The target is a conserved protein with 2 CBS domains from Pyrobaculum.

Target sequence: MIRTSELLKRPPVSLPETATIREVATELAKNRVGLAVLTARDNPKRPVAVVSERDILRAVAQRLDLDGPAMPIANSPITVLDTDPVHVAAEKMRRHNIRHVVVVNKNGELVGVLSIRDLCFERAILLELATAEVPATP

Starting binder sequence: SRRMDLEDFADDVHALLKARDDSVDDDTLLEIFILILDLARFQLQNPGIDPDEMSRVATEFLERAKAILA

All structures here, and all verdicts on whether a substitution helps, harms or preserves binding, are computed rather than measured.

## Step 1: His14 to Arg

His14, on the binder's first helix, is changed to Arg. The histidine hydrogen bonds to the backbone of target Phe121 and Arg123 and rests against Arg123 and Leu126.

The variant underperforms the starting design in silico by a wide margin, so that design remains the baseline. No reliable bound arrangement emerges from which to read new contacts. Arginine probably cannot reproduce the compact ring's hydrogen bonds, and it would bring a positive charge close to target Arg123.

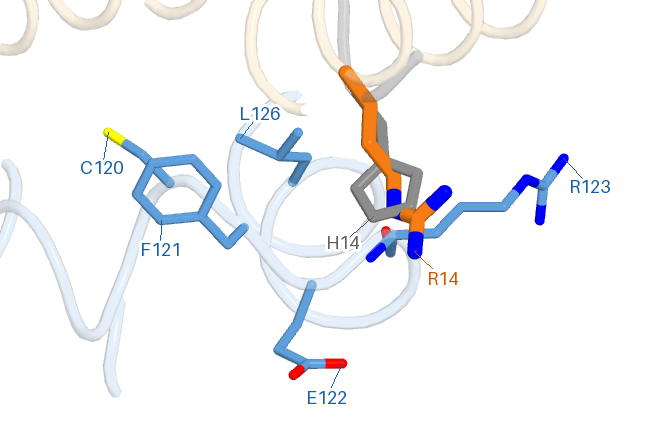
His14 to Arg, with the old side chain in gray, the new one in orange and target residues, including Phe121, Arg123 and Leu126, in blue. Throughout, dashed lines are the polar contacts of just the one model drawn; the text follows the consensus of the predictions, so the two can differ.

## Step 2: Leu17 to Ala

One turn further along the binder helix, Leu17 lies against target Cys120 and Phe121. Substituting Ala cuts it back to a methyl group.

In silico, this design severely underperforms the baseline, and Leu17 stays. The binder can no longer be placed on the target with confidence. A likely explanation is that alanine leaves a gap where leucine covers a hydrophobic patch.

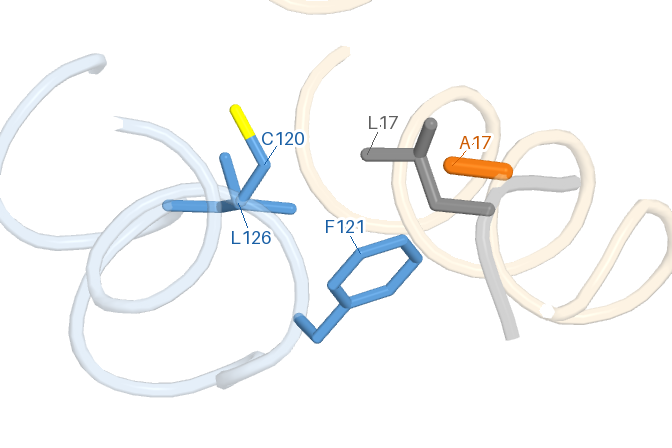
Leu17 to Ala beside target Cys120, Phe121 and Leu126.

## Step 3: Leu29 to Gln

Leu29 to Gln puts a polar amide on the binder's second helix, where the leucine contacts target Ile116, Arg117, Cys120 and Phe121.

The substitution underperforms heavily in silico and is dropped. The modelled complex is too uncertain to show what glutamine touches. Burying an amide among largely nonpolar groups would presumably cost it hydrogen bonds to water with little in return.

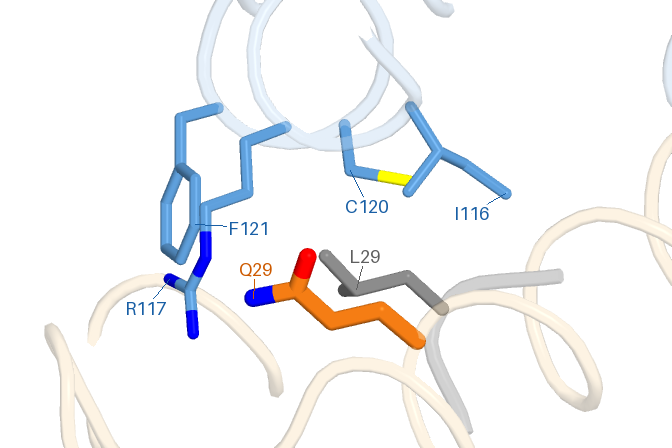
Leu29 to Gln among target Ile116, Arg117, Cys120 and Phe121.

## Step 4: Asp21 to Glu

Binder Asp21, in the loop between the first two helices, only grazes target Arg117 and Phe121. Changing it to Glu keeps the charge and adds a methylene group.

This variant outperforms the baseline in silico by a large margin and takes its place. Glu21 lies against target Phe121, and its backbone hydrogen bonds to Arg117. Binder Val24 also gains contact with Phe121. The extra length seems to let the side chain reach the aromatic ring and the loop settle against the target.

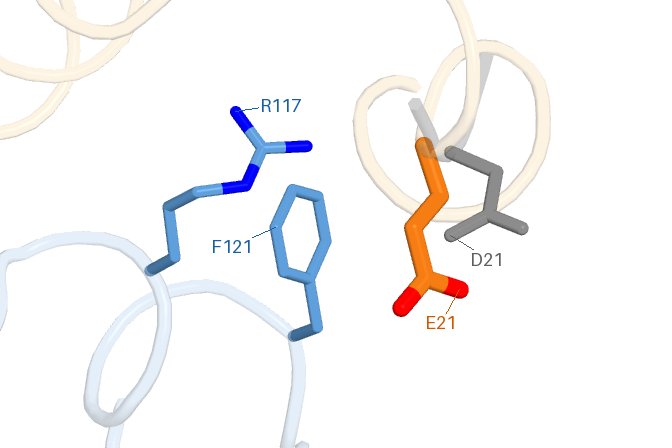
Asp21 to Glu with target Arg117 and Phe121.

## Step 5: Leu44 to Gln

Leu44 sits toward the far end of the binder's second helix, touching target Glu133. This step replaces it with Gln.

The two designs perform about equally in silico, and the baseline keeps leucine. Gln44 contacts target Glu133 and Val134 and hydrogen bonds to the Val134 backbone. These residues lie in a loop near the target's C-terminus, where a new hydrogen bond may do little more than replace one with water.

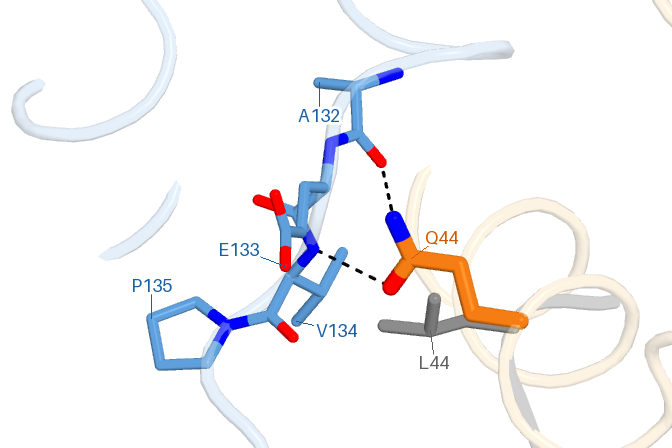
Leu44 to Gln near target Glu133, Val134 and Pro135.

## Step 6: Asp11 to Asn

Asp11 to Asn removes a negative charge from the binder's first helix, at a position that forms a salt bridge with target Arg123.

Performance in silico is essentially unchanged, so Asp11 is retained. Asn11 hydrogen bonds to the same arginine, while binder Ile36 shifts from target Leu129 to Leu126. A neutral polar partner appears to be enough for Arg123 at this position.

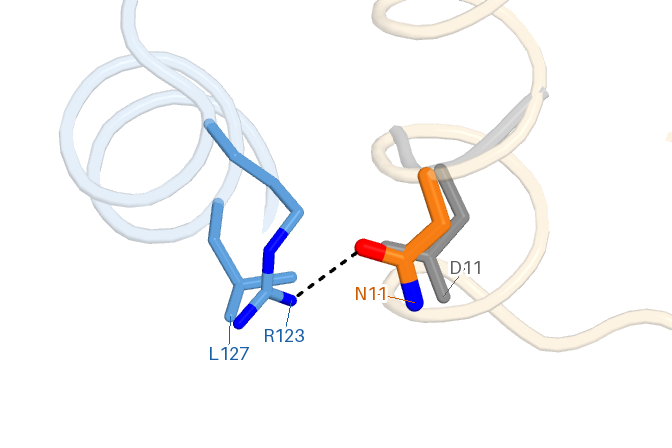
Asp11 to Asn with target Arg123 and Leu127.

## Step 7: Ile34 to Val

On the binder's second helix, Ile34 leans on target Arg94. Its replacement, Val, has the same branching near the backbone and one carbon fewer.

The variant roughly matches the baseline in silico and is not carried forward. Val34 only just reaches Arg94, which suggests that the fuller contact made by isoleucine adds little to predicted binding.

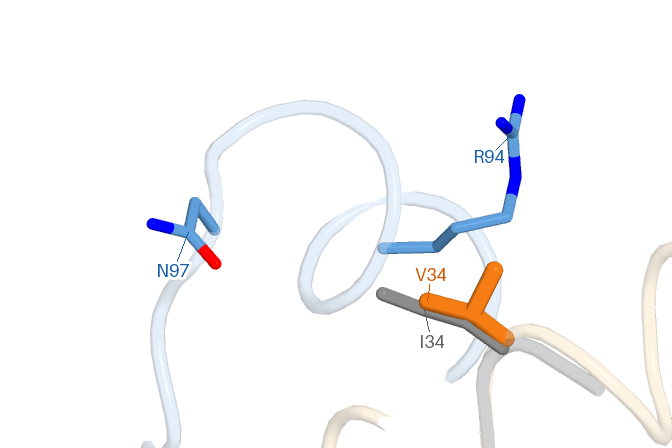
Ile34 to Val next to target Arg94 and Asn97.

## Step 8: Ala10 to Ile

Ala10 to Ile enlarges a small side chain on the binder's first helix that touches target Leu127.

The substitution outperforms the baseline in silico and is carried forward alongside Glu21. Ile10 keeps the Leu127 contact and extends to target Leu126 and Ala130. Nearby contacts shift too: binder Ile36 trades target Leu129 and Ala130 for Leu126, and binder Leu6 loses target Thr131. The gain plausibly comes from covering more of the nonpolar face of this target helix than alanine can.

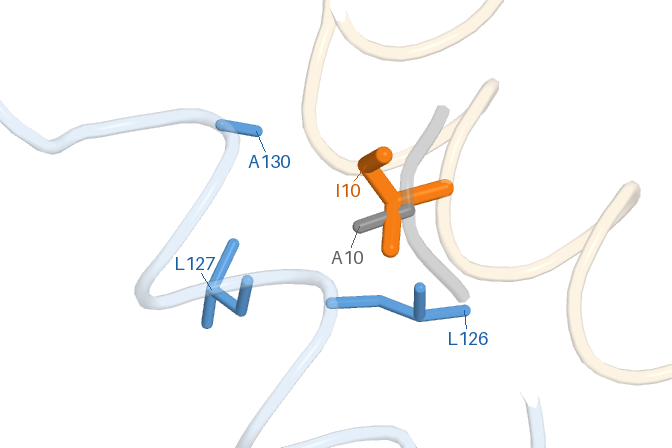
Ala10 to Ile facing target Leu126, Leu127 and Ala130.

## Step 9: Leu6 to Tyr

Near the start of the binder's first helix, Leu6 contacts target Ala130. Here it becomes Tyr, a larger aromatic residue with a hydroxyl group.

In silico the result is level with the baseline, which keeps Leu6. Tyr6 touches target Leu127 and Ala130 and hydrogen bonds to the Leu126 backbone. Binder Leu37 and Leu44 pick up target Leu129 and Ala130 respectively, but binder Ile10 loses Ala130. The ring may simply redistribute the packing around this helix without improving it.

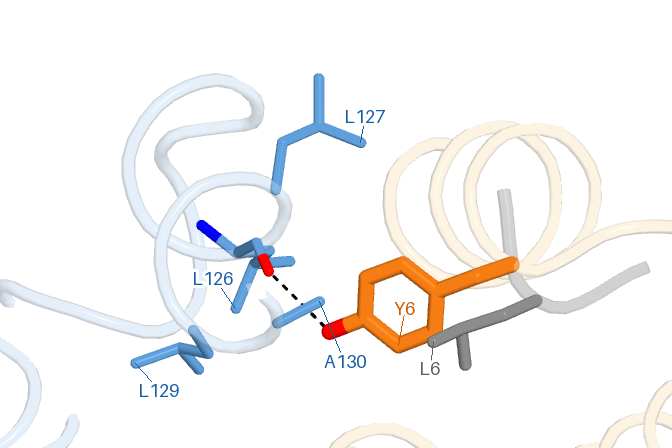
Leu6 to Tyr with target Leu126, Leu127, Leu129 and Ala130.

## Step 10: Ala67 to Glu

Ala67 to Glu adds a negative charge to the binder's third helix, where the alanine has no consistent contact with the target.

The change is neutral in silico and is not adopted. Glu67 finds no regular partner either, so the position probably lies too far from the interface to matter.

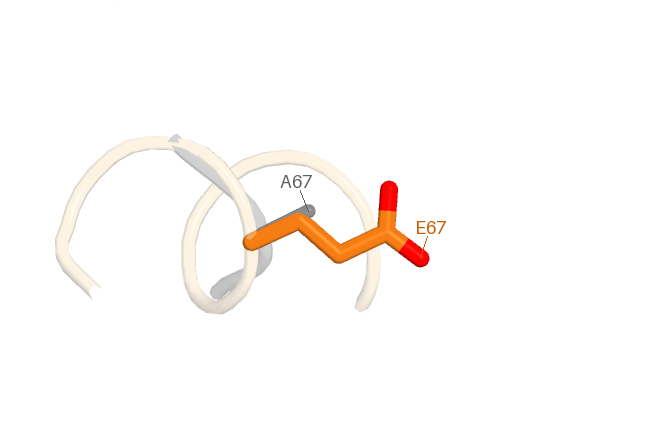
Ala67 to Glu, with no target residue near enough to be drawn.

## Step 11: Glu21 to Asn

Binder Glu21 rests on target Phe121 and hydrogen bonds through its own backbone to Arg117. Substituting Asn makes this loop residue shorter and uncharged.

The variant underperforms in silico, and Glu21 stays. Asn21 makes only glancing contact with Arg117 and Phe121. Binder Val24 loses target Phe121 and binder Ile34 loses target Arg94. A new salt bridge from binder Asp22 to Arg117 and a contact from binder Leu44 to target Glu133 do not compensate. Since both Asp and Asn fall short of Glu, reach is a likelier explanation than charge alone.

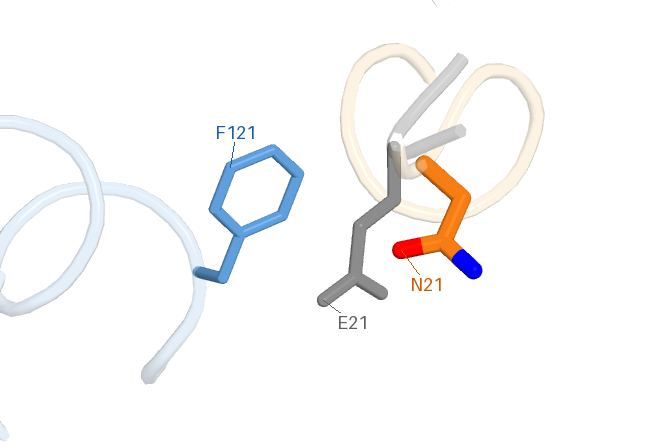
Glu21 to Asn beside target Phe121.

## Step 12: Ile10 to Met

Ile10 to Met exchanges a branched side chain for a longer, more flexible one, where the binder's first helix meets target Leu126, Leu127 and Ala130.

Methionine underperforms isoleucine in silico and is set aside. It touches the same target residues, and the only contact lost is between binder Ile36 and target Leu126, so the contacts explain little. Isoleucine may offer a better combination of bulk and rigidity, whereas methionine gives up more freedom on binding.

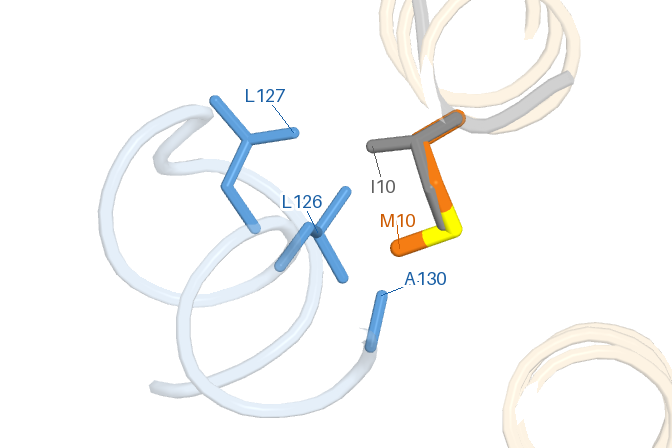
Ile10 to Met against target Leu126, Leu127 and Ala130.

## Step 13: Leu44 to Ala

In the current baseline, binder Leu44 merely brushes target Val134. This step shortens it to Ala.

No clear difference appears in silico, and leucine remains. Ala44 sits against target Glu133, Val134 and Pro135, binder Ala40 gains Glu133, and binder Ile10 loses target Ala130. The target's C-terminal loop seems able to adjust to different side chains here with little effect on predicted binding.

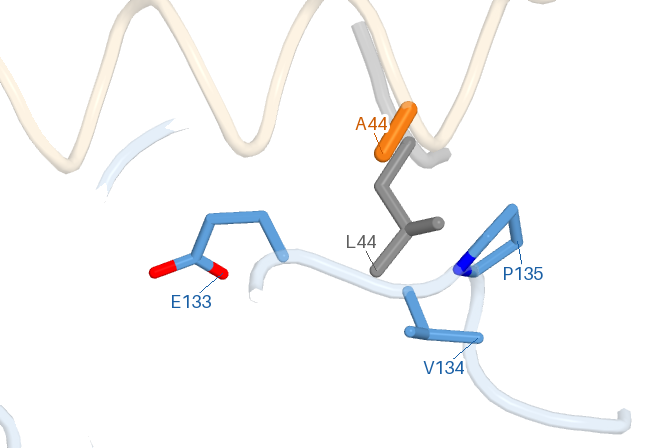
Leu44 to Ala near target Glu133, Val134 and Pro135.

## Step 14: Leu17 to Phe

Leu17 to Phe places an aromatic ring on the binder's first helix, where leucine covers target Cys120 and Phe121.

This design is on a par with the baseline in silico, so Leu17 is kept. Phe17 preserves those contacts and adds target Leu126. Binder Leu30 gains target Ile116 and binder Phe33 gains Leu126, while binder Val24 loses Phe121. Taken with the alanine variant, this suggests that position 17 needs hydrophobic bulk and that leucine already supplies enough.

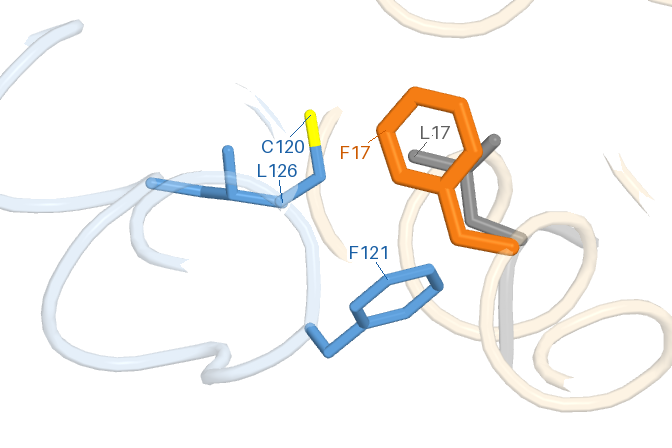
Leu17 to Phe with target Cys120, Phe121 and Leu126.

## Step 15: Arg41 to Tyr

Arg41, on the binder's second helix, forms a salt bridge with target Glu91 but also lies near the positive charge of target Arg94. It is replaced by uncharged Tyr.

The variant neither outperforms nor underperforms in silico, leaving the baseline as it is. Tyr41 skims target Val134 and Ala136, and binder Asp38 forms a salt bridge with Arg94. Losing the attraction to Glu91 may roughly cancel the benefit of the new pairing and the relieved repulsion.

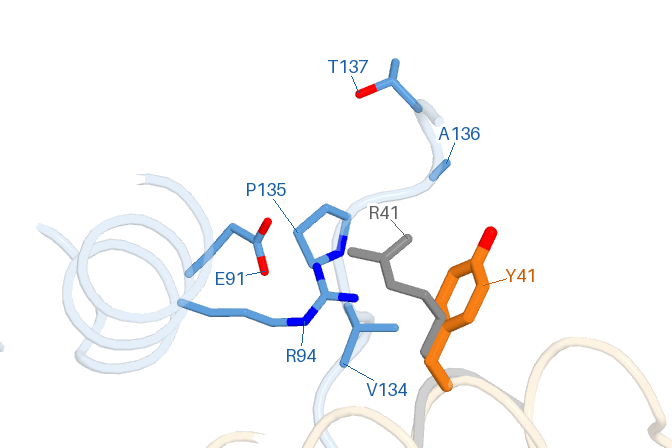
Arg41 to Tyr with target Glu91, Arg94, Val134 and Ala136.

## Step 16: Leu30 to Tyr

Leu30 to Tyr introduces a ring and a hydroxyl where the binder's second helix contacts target Asn97 and Arg99.

In silico, the design comes out about even with the baseline and is not taken further. Tyr30 lies along target Arg94, Asn97 and Arg99, hydrogen bonding to Asn97 and to the backbone of Met93 and Arg94. Meanwhile binder Phe33 loses target Cys120 and Leu129, and binder Leu37 loses target Ala90. The polar gains are perhaps offset by looser hydrophobic packing further along the helix.

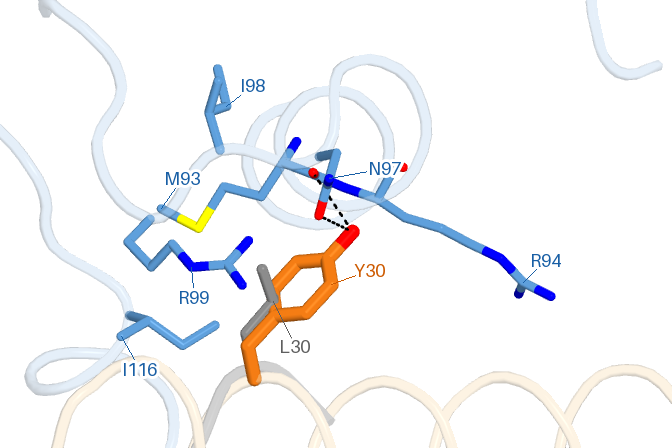
Leu30 to Tyr among target Met93, Arg94, Asn97 and Arg99.

## Step 17: Phe33 to Leu

From the middle of the binder's second helix, Phe33 reaches a hydrophobic surface formed by target Ala90, Ile116, Leu119, Cys120 and Leu129. Changing it to Leu keeps it nonpolar but reduces its size.

Leucine outperforms phenylalanine in silico and joins Ile10 and Glu21 in the baseline. Leu33 retains only target Ala90 and Ile116. Binder Leu30 leaves target Arg99 and gains Met93 and Ile116, while binder Ile36 loses target Leu126. The reduced contacts at position 33 do not themselves explain the improvement. Possibly the smaller side chain lets the helix seat more comfortably, bringing Leu30 onto nonpolar partners.

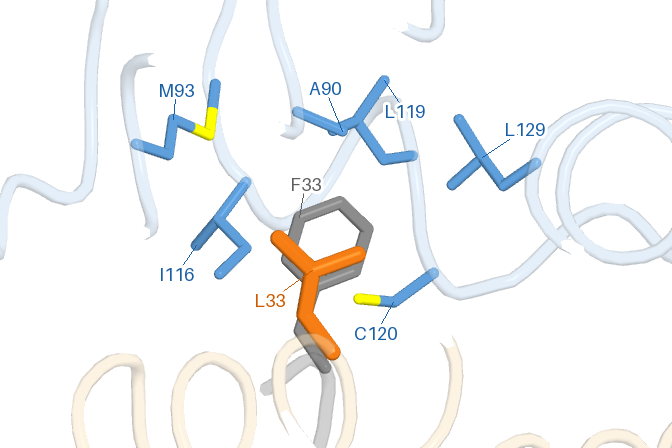
Phe33 to Leu with target Ala90, Met93, Ile116, Leu119, Cys120 and Leu129.

## Step 18: Leu44 to Gln

Leu44 to Gln is now made in a binder carrying Ile10 and Leu33, in which Leu44 has only marginal contact with target Glu133 and Val134.

The variant holds level in silico, and Leu44 stays. As in step 5, glutamine touches Val134 and hydrogen bonds to its backbone. The same outcome in a different background supports the view that this peripheral bond contributes little.

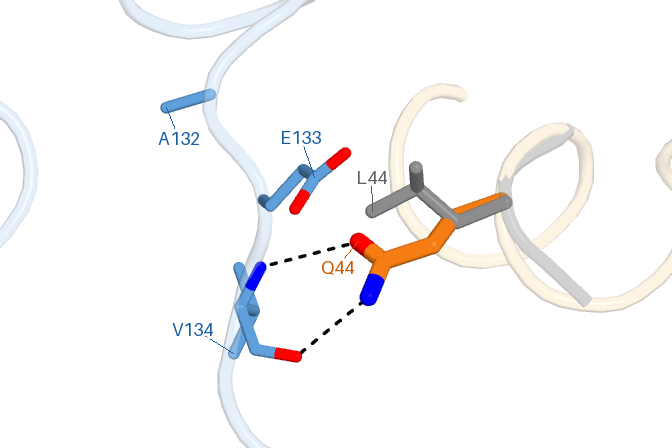
Leu44 to Gln beside target Ala132, Glu133 and Val134.

## Step 19: Asp11 to Glu

Asp11 to Glu lengthens the acidic side chain on the binder's first helix that pairs with target Arg123.

The outcome in silico is comparable to the baseline, and the substitution is not kept. Glu11 maintains the salt bridge and also lies against the arginine, while binder His14 loses its packing contact with target Phe121. With Asp, Asn and Glu all faring alike, the flexible Arg123 side chain appears to accommodate several polar partners.

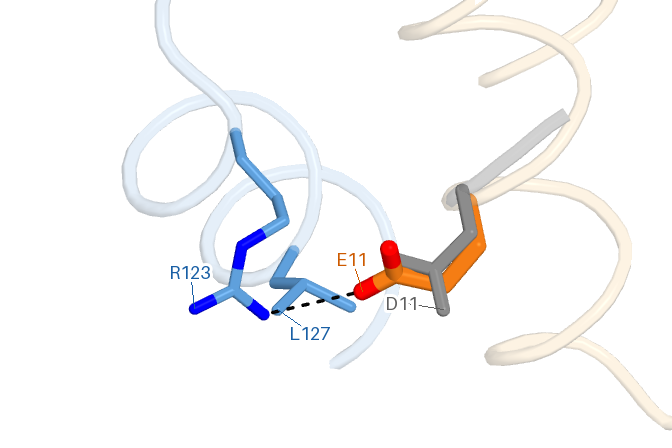
Asp11 to Glu with target Arg123 and Leu127.

## The resulting design

The best design overall carries Ala10 to Ile, Asp21 to Glu and Phe33 to Leu. It far outperforms the starting design in silico, and its interface is predicted with confidence.

Final binder sequence: SRRMDLEDFIDDVHALLKAREDSVDDDTLLEILILILDLARFQLQNPGIDPDEMSRVATEFLERAKAILA

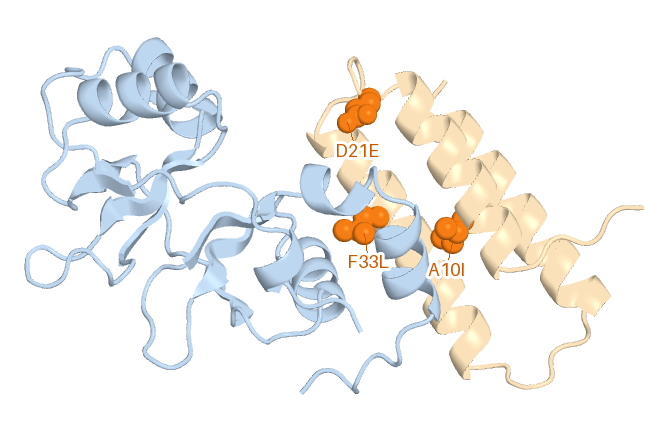
The whole final complex, with the target in pale blue, the binder in pale orange and the substituted side chains Ile10, Glu21 and Leu33 as orange spheres.

## What the target wants from a binder

The predictions favor a binder that closely surrounds target Cys120 and Phe121. That means His at binder position 14 to hydrogen bond to the target backbone, a large hydrophobic residue such as Leu or Phe at 17, and nonpolar Leu at 29. In the binder loop, Glu is preferred at 21, where it joins Val24 in engaging target Arg117 and Phe121. Binder Asp26 forms a salt bridge with target Arg117, as does binder Asp27 with target Arg54 and Arg99, though no step tests their importance.

On the neighboring hydrophobic surfaces, shape appears to count for more than size. Ile is favored over Ala or Met at binder position 10, facing target Leu126, Leu127 and Ala130. Leu is favored over Phe at position 33, facing target Ala90 and Ile116. Binder positions 6, 11, 30, 34, 41, 44 and 67 tolerate the substitutions tried, and the extra hydrogen bonds at 6, 30 and 44 bring no predicted gain.

The largest predicted losses, and the changes most worth avoiding, are Arg at binder position 14, Ala at 17 and Gln at 29. The predictions also argue against the shorter Asp or Asn at 21 and against flexible Met at 10.